Mutating a nanobody against a Pelagomonadales Par3/HAL domain protein

The starting design is a nanobody that sets its CDR2, CDR3 and part of its framework against a Par3/HAL N-terminal domain-containing protein from Pelagomonadales. The target sequence may represent just one domain. All structures and binding changes here are computed, not measured.

Target: MLDVVVRDKCIKVSCGAATQRVKWLGHVGIARYDDKTYQGWKQLGVPTKITKADGVELDPGAVVREVLNDGDTVYVSHSLEPQDAERQD

Starting nanobody: QVQLVETGGGLVQAGGSLRLSCAASGNTFGIPAMGWYRQAPGKQRELVAAIIPGGVPVYADSVQGRFTISRDNAKNAVYLQMNSLTPEDTAVYFCNAVRRLNLRRREFEDYWGQGTQVTVSS

In silico complex, binder last:
């Protein structure tokens, strides 16, 4: 179980055997930022940087179980800001 | 215009499995996401699982580890394998497809199927 921080939310993500890539974790966090639809990518786009609590940037191609442990926290940057939903012209 | 046709719902005993299928037809160009939502009587529609842009699967916490979503892009179809079902999984399951309308703007249009009933008896 990992804590994935996107903006003001902490999202708990279950990784199973944790064989996924770090980039997957970023995508899941952004999607679940909208906890009603899991379509947070409509507002925030794609992950651009994923860092550990100590500030170390993770390789998005790294395997989760090789670079993260159960209970770890990561921080996900995103390509788009949420205010664009208010501009519909 | 995208039409979604759902199949695979039904009645199953607790602990059982079902496989839902949904095929998209019509103007299927530019569908970055497909998924499954469910709605039980008196409750709001909630996400079950989706394939988001990039082919990444996401799941609601209540189904993680029990349900598996997959997508066949050539057929514009999405599937939901539901294992270890409980009565709390009883709902109408809706297929969703999200079409991108504009590359320069975050403009999307959501399409929904008619729903398929899943009933899990104790």

Numbering runs sequentially along each chain, without an antibody scheme. In CDR2, I52, V56 and V58 lie against the target helix bearing H27, V28 and A31. Nanobody A33, I52, P53, V98 and F108 surround target W41 on another helix, while Y37, N96 and D110 hydrogen-bond to target Q39. CDR3 R106 reaches the target loop around L80. Each round mutates the best design so far and is compared with it.

The first round combines V56L, P57V and V58W in CDR2, for a large predicted loss. V56 packed on target H27, and V58 on target V28 and Y38. The variant cannot be placed reliably, so its contacts are unknown, though tryptophan may be too bulky for the space valine filled.

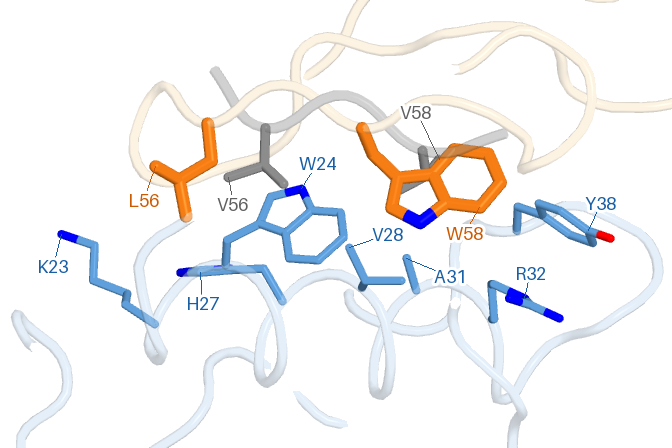
V58W and V56L near target H27, V28 and Y38, with old side chains gray, new ones orange and target residues blue. Each close-up shows one of several predicted models, with close polar atoms joined by dashes; the text follows the consensus of the predictions, so the two can differ.

Round 2 pairs Y59D in CDR2 with D110L in CDR3, and the modelled interface deteriorates. No dependable pose emerges. Y59 only brushed the target, whereas D110 had a hydrogen bond to target Q39 and a salt bridge with K42, neither of which a leucine side chain can make.

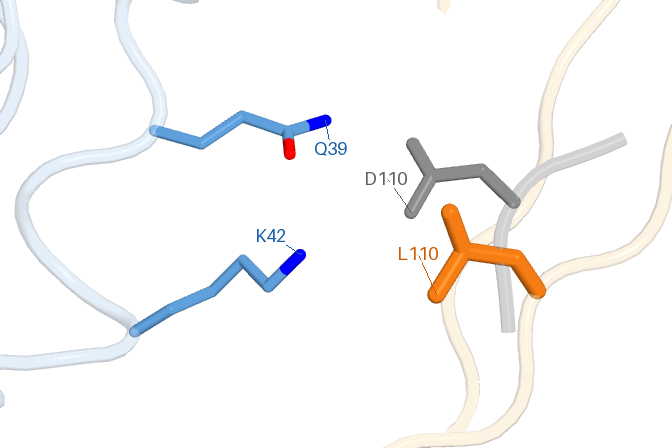
D110L beside target Q39 and K42.

In round 3, P32A in CDR1 and F108E in CDR3 are together expected to hurt binding. The pose is again uncertain. P32 scarcely met target W41, but F108 rested on both W41 and K42, and glutamate is probably a poor substitute for that nonpolar ring.

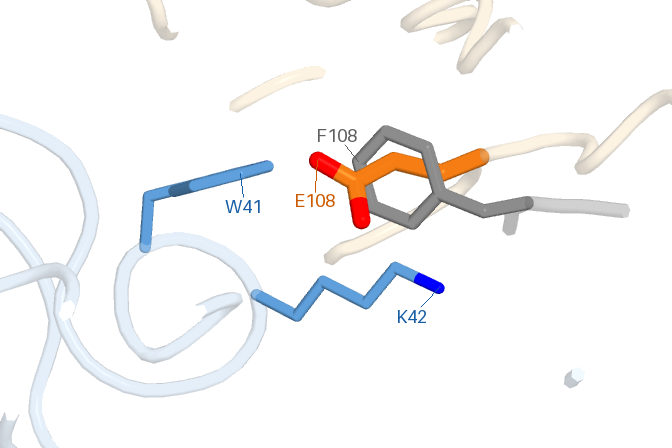
F108E beside target W41 and K42.

Round 4 tries P53Y and P57V in CDR2, which underperform in silico. P53 packed on target W41, and P57 grazed W24 and V28. Losing two prolines could loosen the loop, but there is no trustworthy pose to check this against.

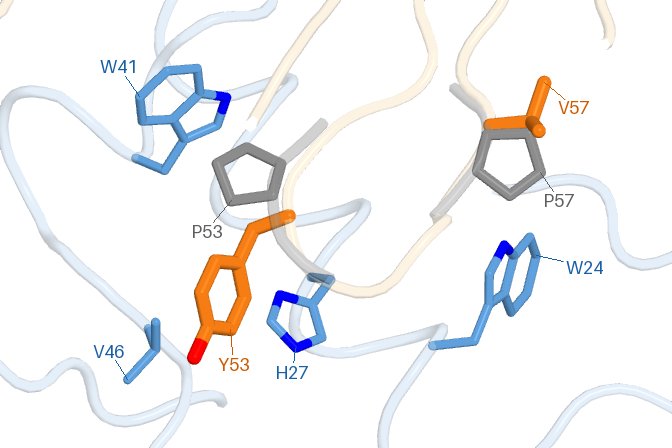
P53Y and P57V with target W24, H27, W41 and V46.

Round 5 brings V56Y in CDR2 and R100V in CDR3, for a large predicted gain. Y56 keeps valine's contact with target H27 and extends to W24. V100 packs on target W41, where arginine had no stable partner. Both add nonpolar contact with aromatic rings, so either could be responsible. Nanobody L103 also gains target L80, although I52 leaves W41 and D110 loses its bond to Q39. Both mutations carry forward.

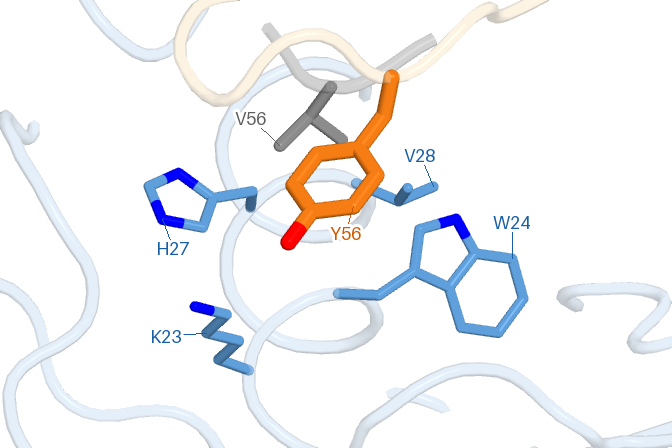
V56Y beside target K23, W24, H27 and V28.

With P32V, V100L and R106H, round 6 is predicted to diminish binding. V32 gains target W41, but L100 loses it. R106 hydrogen-bonded to the backbone of target Q43 and E81, while histidine bonds to that of K42 and E81 and still packs on L80. With so many contacts exchanged, the cause is unclear.

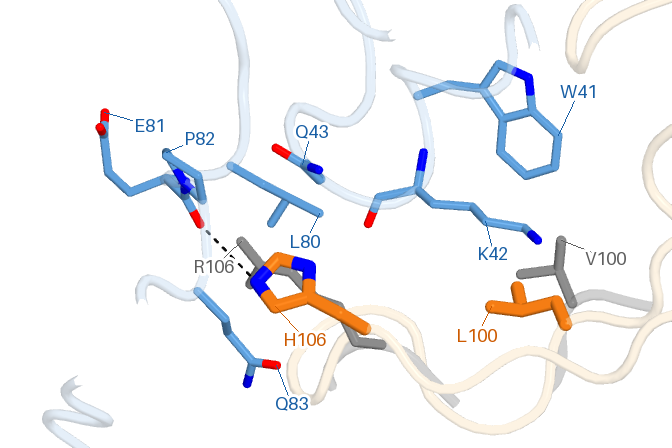
R106H and V100L among target W41, K42, Q43, L80 and E81.

Round 7 makes L103I, R106I and F108R in CDR3, and the modelled interface deteriorates sharply. I103 nearly leaves target L80. I106 keeps L80 but cannot donate arginine's hydrogen bonds. R108 retains target K42 yet loses W41, as does the unchanged V100. Polar and nonpolar contacts thus disappear together.

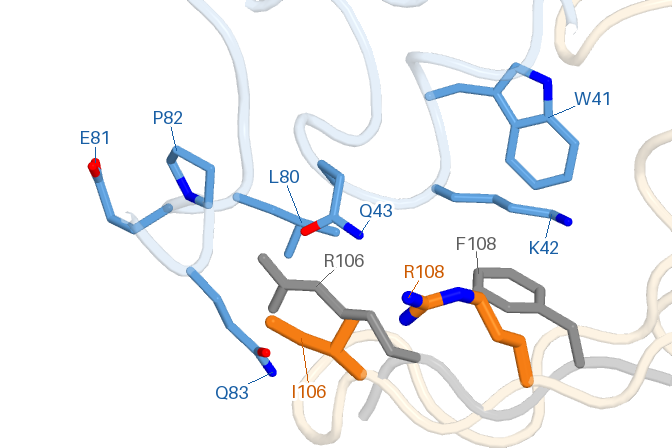
R106I and F108R near target W41, K42, Q43, L80 and E81.

Y56S and F108Y, in round 8, underperform badly in silico. Serine hardly reaches target W24 and H27, which Y56 covered. Y108 preserves the packing on target W41 and K42 and adds a hydrogen bond to the K42 backbone, although V100 slips off W41. The missing ring at 56 is a plausible cause.

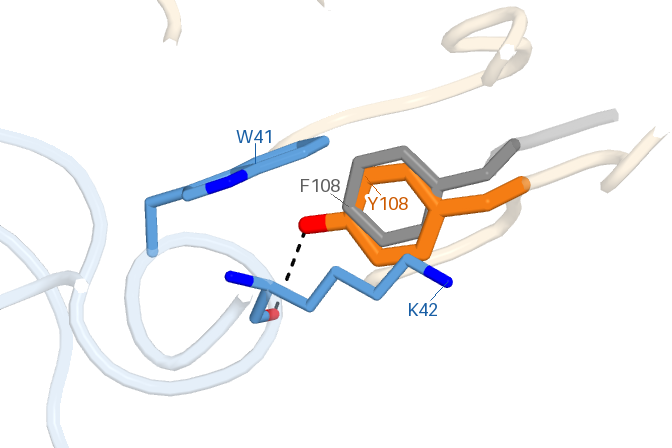
F108Y beside target W41 and K42.

Round 9 combines I52V, R106T and F108W, giving a large predicted loss. V52 trades target H27 and A31 for W41. T106 keeps target L80 but drops the bonds to Q43 and E81. W108 keeps phenylalanine's contacts and bonds to the target K42 backbone, while V100 and L103 lose their packing. Again, that extra bond does not appear to offset the losses.

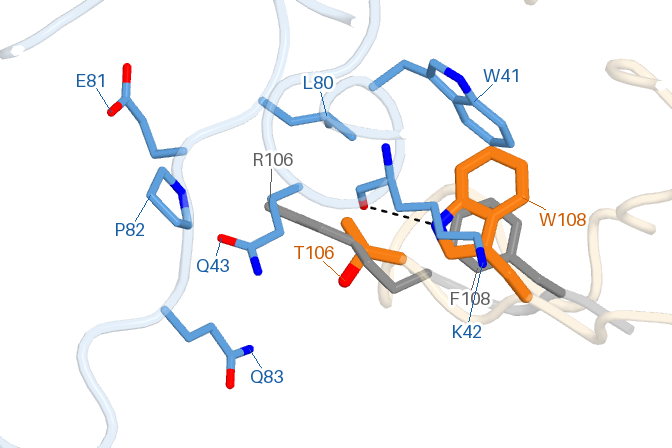
R106T and F108W near target W41, K42, Q43, L80 and E81.

In round 10, Y56S and R106P are expected to hurt binding severely. No reliable pose is found. Serine lacks the ring that lay on target W24 and H27, and proline has no donor for the backbone of Q43 and E81, so two separate anchors are probably removed.

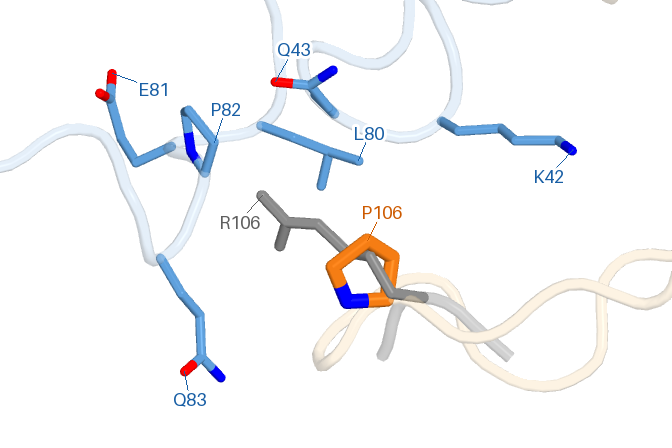
R106P near target Q43, L80 and E81.

Round 11 introduces P53A, Y56R and V98A, and predicted binding falls steeply. The variant has no convincing placement. P53 and CDR3 V98 both packed on target W41, and alanine offers it less surface. Arginine at 56 also puts a flexible, charged chain where a ring sat.

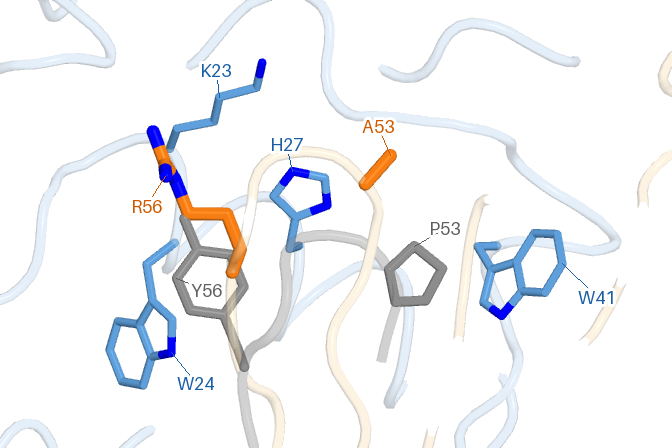
Y56R and P53A with target K23, W24, H27 and W41.

Round 12 tests Y56V, V58I and, in CDR3, R104A, for a predicted loss. V56 still meets target W24 and H27, though with a smaller side chain. I58 keeps target Y38 but loses V28, and nanobody I52 shifts from A31 to W41, suggesting a poorer fit along the helix. Position 104 stays on the fringe of target L80.

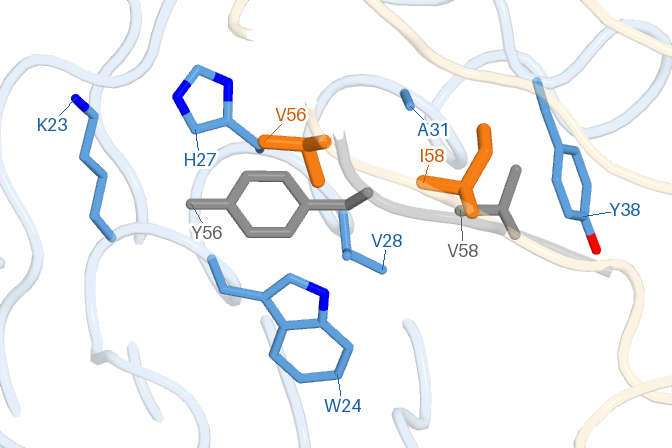
Y56V and V58I near target W24, H27, V28 and Y38.

P53F and R106T, in round 13, are predicted to diminish binding greatly. F53 keeps target W41, adds V46 and bonds through its backbone to H27. T106 loses arginine's hydrogen bonds and only skims target L80. Threonine is probably too short to bridge this part of the surface.

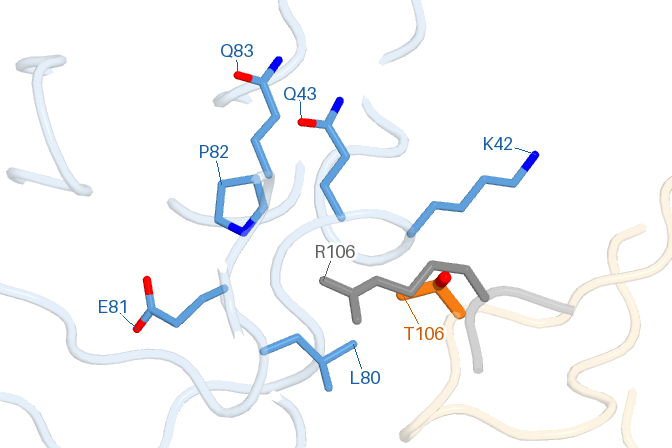
R106T near target K42, Q43, L80 and E81.

Round 14 changes the CDR2 neighbors with V58I and Y59R, and the modelled interface deteriorates. I58 packs on target V28 and Y38 as valine did, and R59 remains marginal to Y38. Framework L47 loses a contact with target T37, but otherwise the contacts explain little.

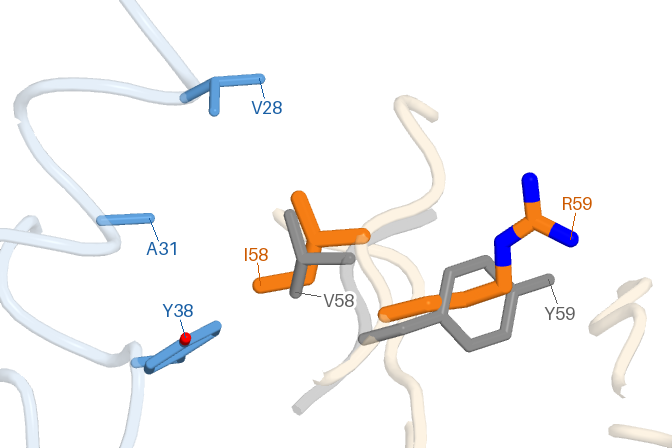
V58I and Y59R beside target V28, A31 and Y38.

In round 15, G30N in CDR1 and Y59Q in CDR2 outperform the best design so far in silico. Position 30 has no steady contact before or after, and glutamine grazes target Y38 much as tyrosine did. The contacts do not account for the gain. Both mutations are kept.

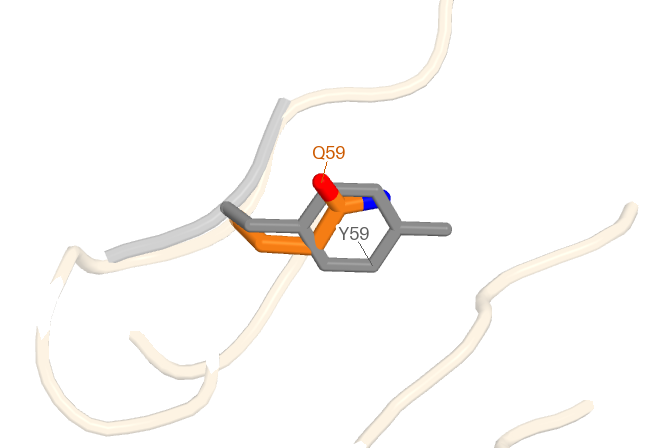
Y59Q, with no target residue close enough to be drawn.

Round 16 applies I52G and P53A, for a large predicted loss. In the best design so far, I52 packs on target H27, V28 and A31, and glycine gives up all of this. A53 keeps proline's packing on target W41 and its backbone bond to H27. The emptied space at 52 is the likelier cause, and a salt bridge gained between framework D61 and target R32 does not compensate.

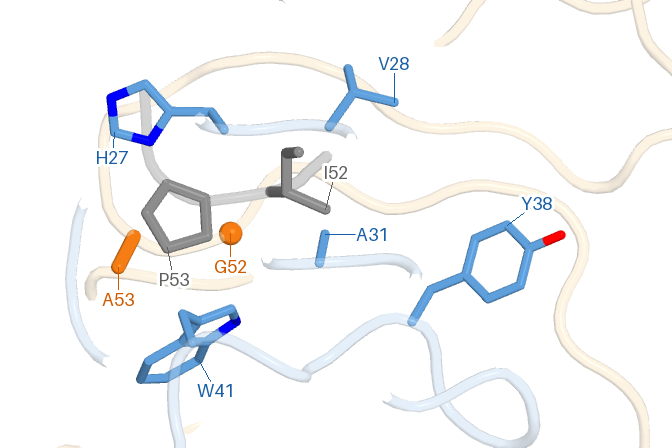
I52G and P53A among target H27, V28, A31 and W41.

Round 17 combines V58A, Q59D and R104A, which are predicted to boost binding. A58 still packs on target Y38, and D59 now hydrogen-bonds to Y38 through its own backbone. The smaller residue at 58 may let this stretch settle closer. A104 largely gives up arginine's contact with target L80. In the framework, L47 gains target K36, while Y37 loses its bonds to T37 and Q39. All three mutations are kept. D59 and A104 each appeared earlier in a losing combination, which shows how little a grouped result says about any one mutation.

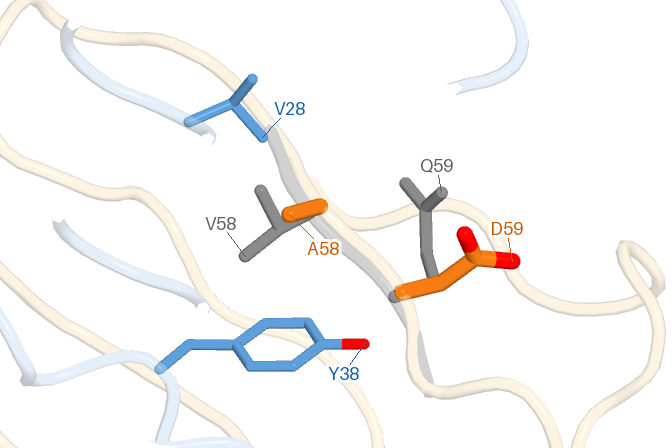
V58A and Q59D beside target V28 and Y38.

This is the best design overall. It carries G30N, V56Y, V58A, Y59D, R100V and R104A, with a confidently modelled interface and a large predicted gain over the start.

Final nanobody: QVQLVETGGGLVQAGGSLRLSCAASGNTFNIPAMGWYRQAPGKQRELVAAIIPGGYPADADSVQGRFTISRDNAKNAVYLQMNSLTPEDTAVYFCNAVRVLNLARREFEDYWGQGTQVTVSS

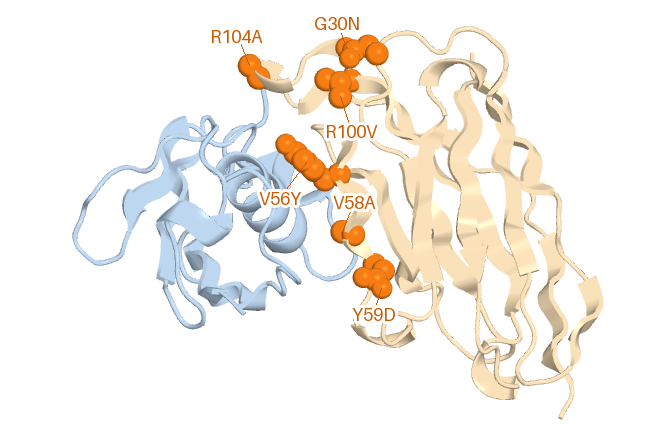
The final complex, with the target pale blue, the nanobody pale orange and side chains that differ from the start as orange spheres.

No mutation was tested alone, so what this target wants is inferred from combinations. The predictions favor nonpolar cover for target W41, supplied by nanobody A33, P53, V98, V100 and F108. Along the target helix from W24 to A31, they favor isoleucine at 52 and a tyrosine ring at 56. Beside target Y38, they favor a small residue at 58 and a backbone hydrogen bond from 59. Target L80 is met by L103 and by R106, whose long side chain also reaches the backbone of Q43 and E81. Polar N96 and acidic D110 remain matched to target Q39 and K42.

The predictions disfavor combinations that shrink I52 or Y56, enlarge position 58, or replace P53, R106 or F108, even with another aromatic at 108. An added hydrogen bond or salt bridge is not expected to rescue a design that gives up this packing.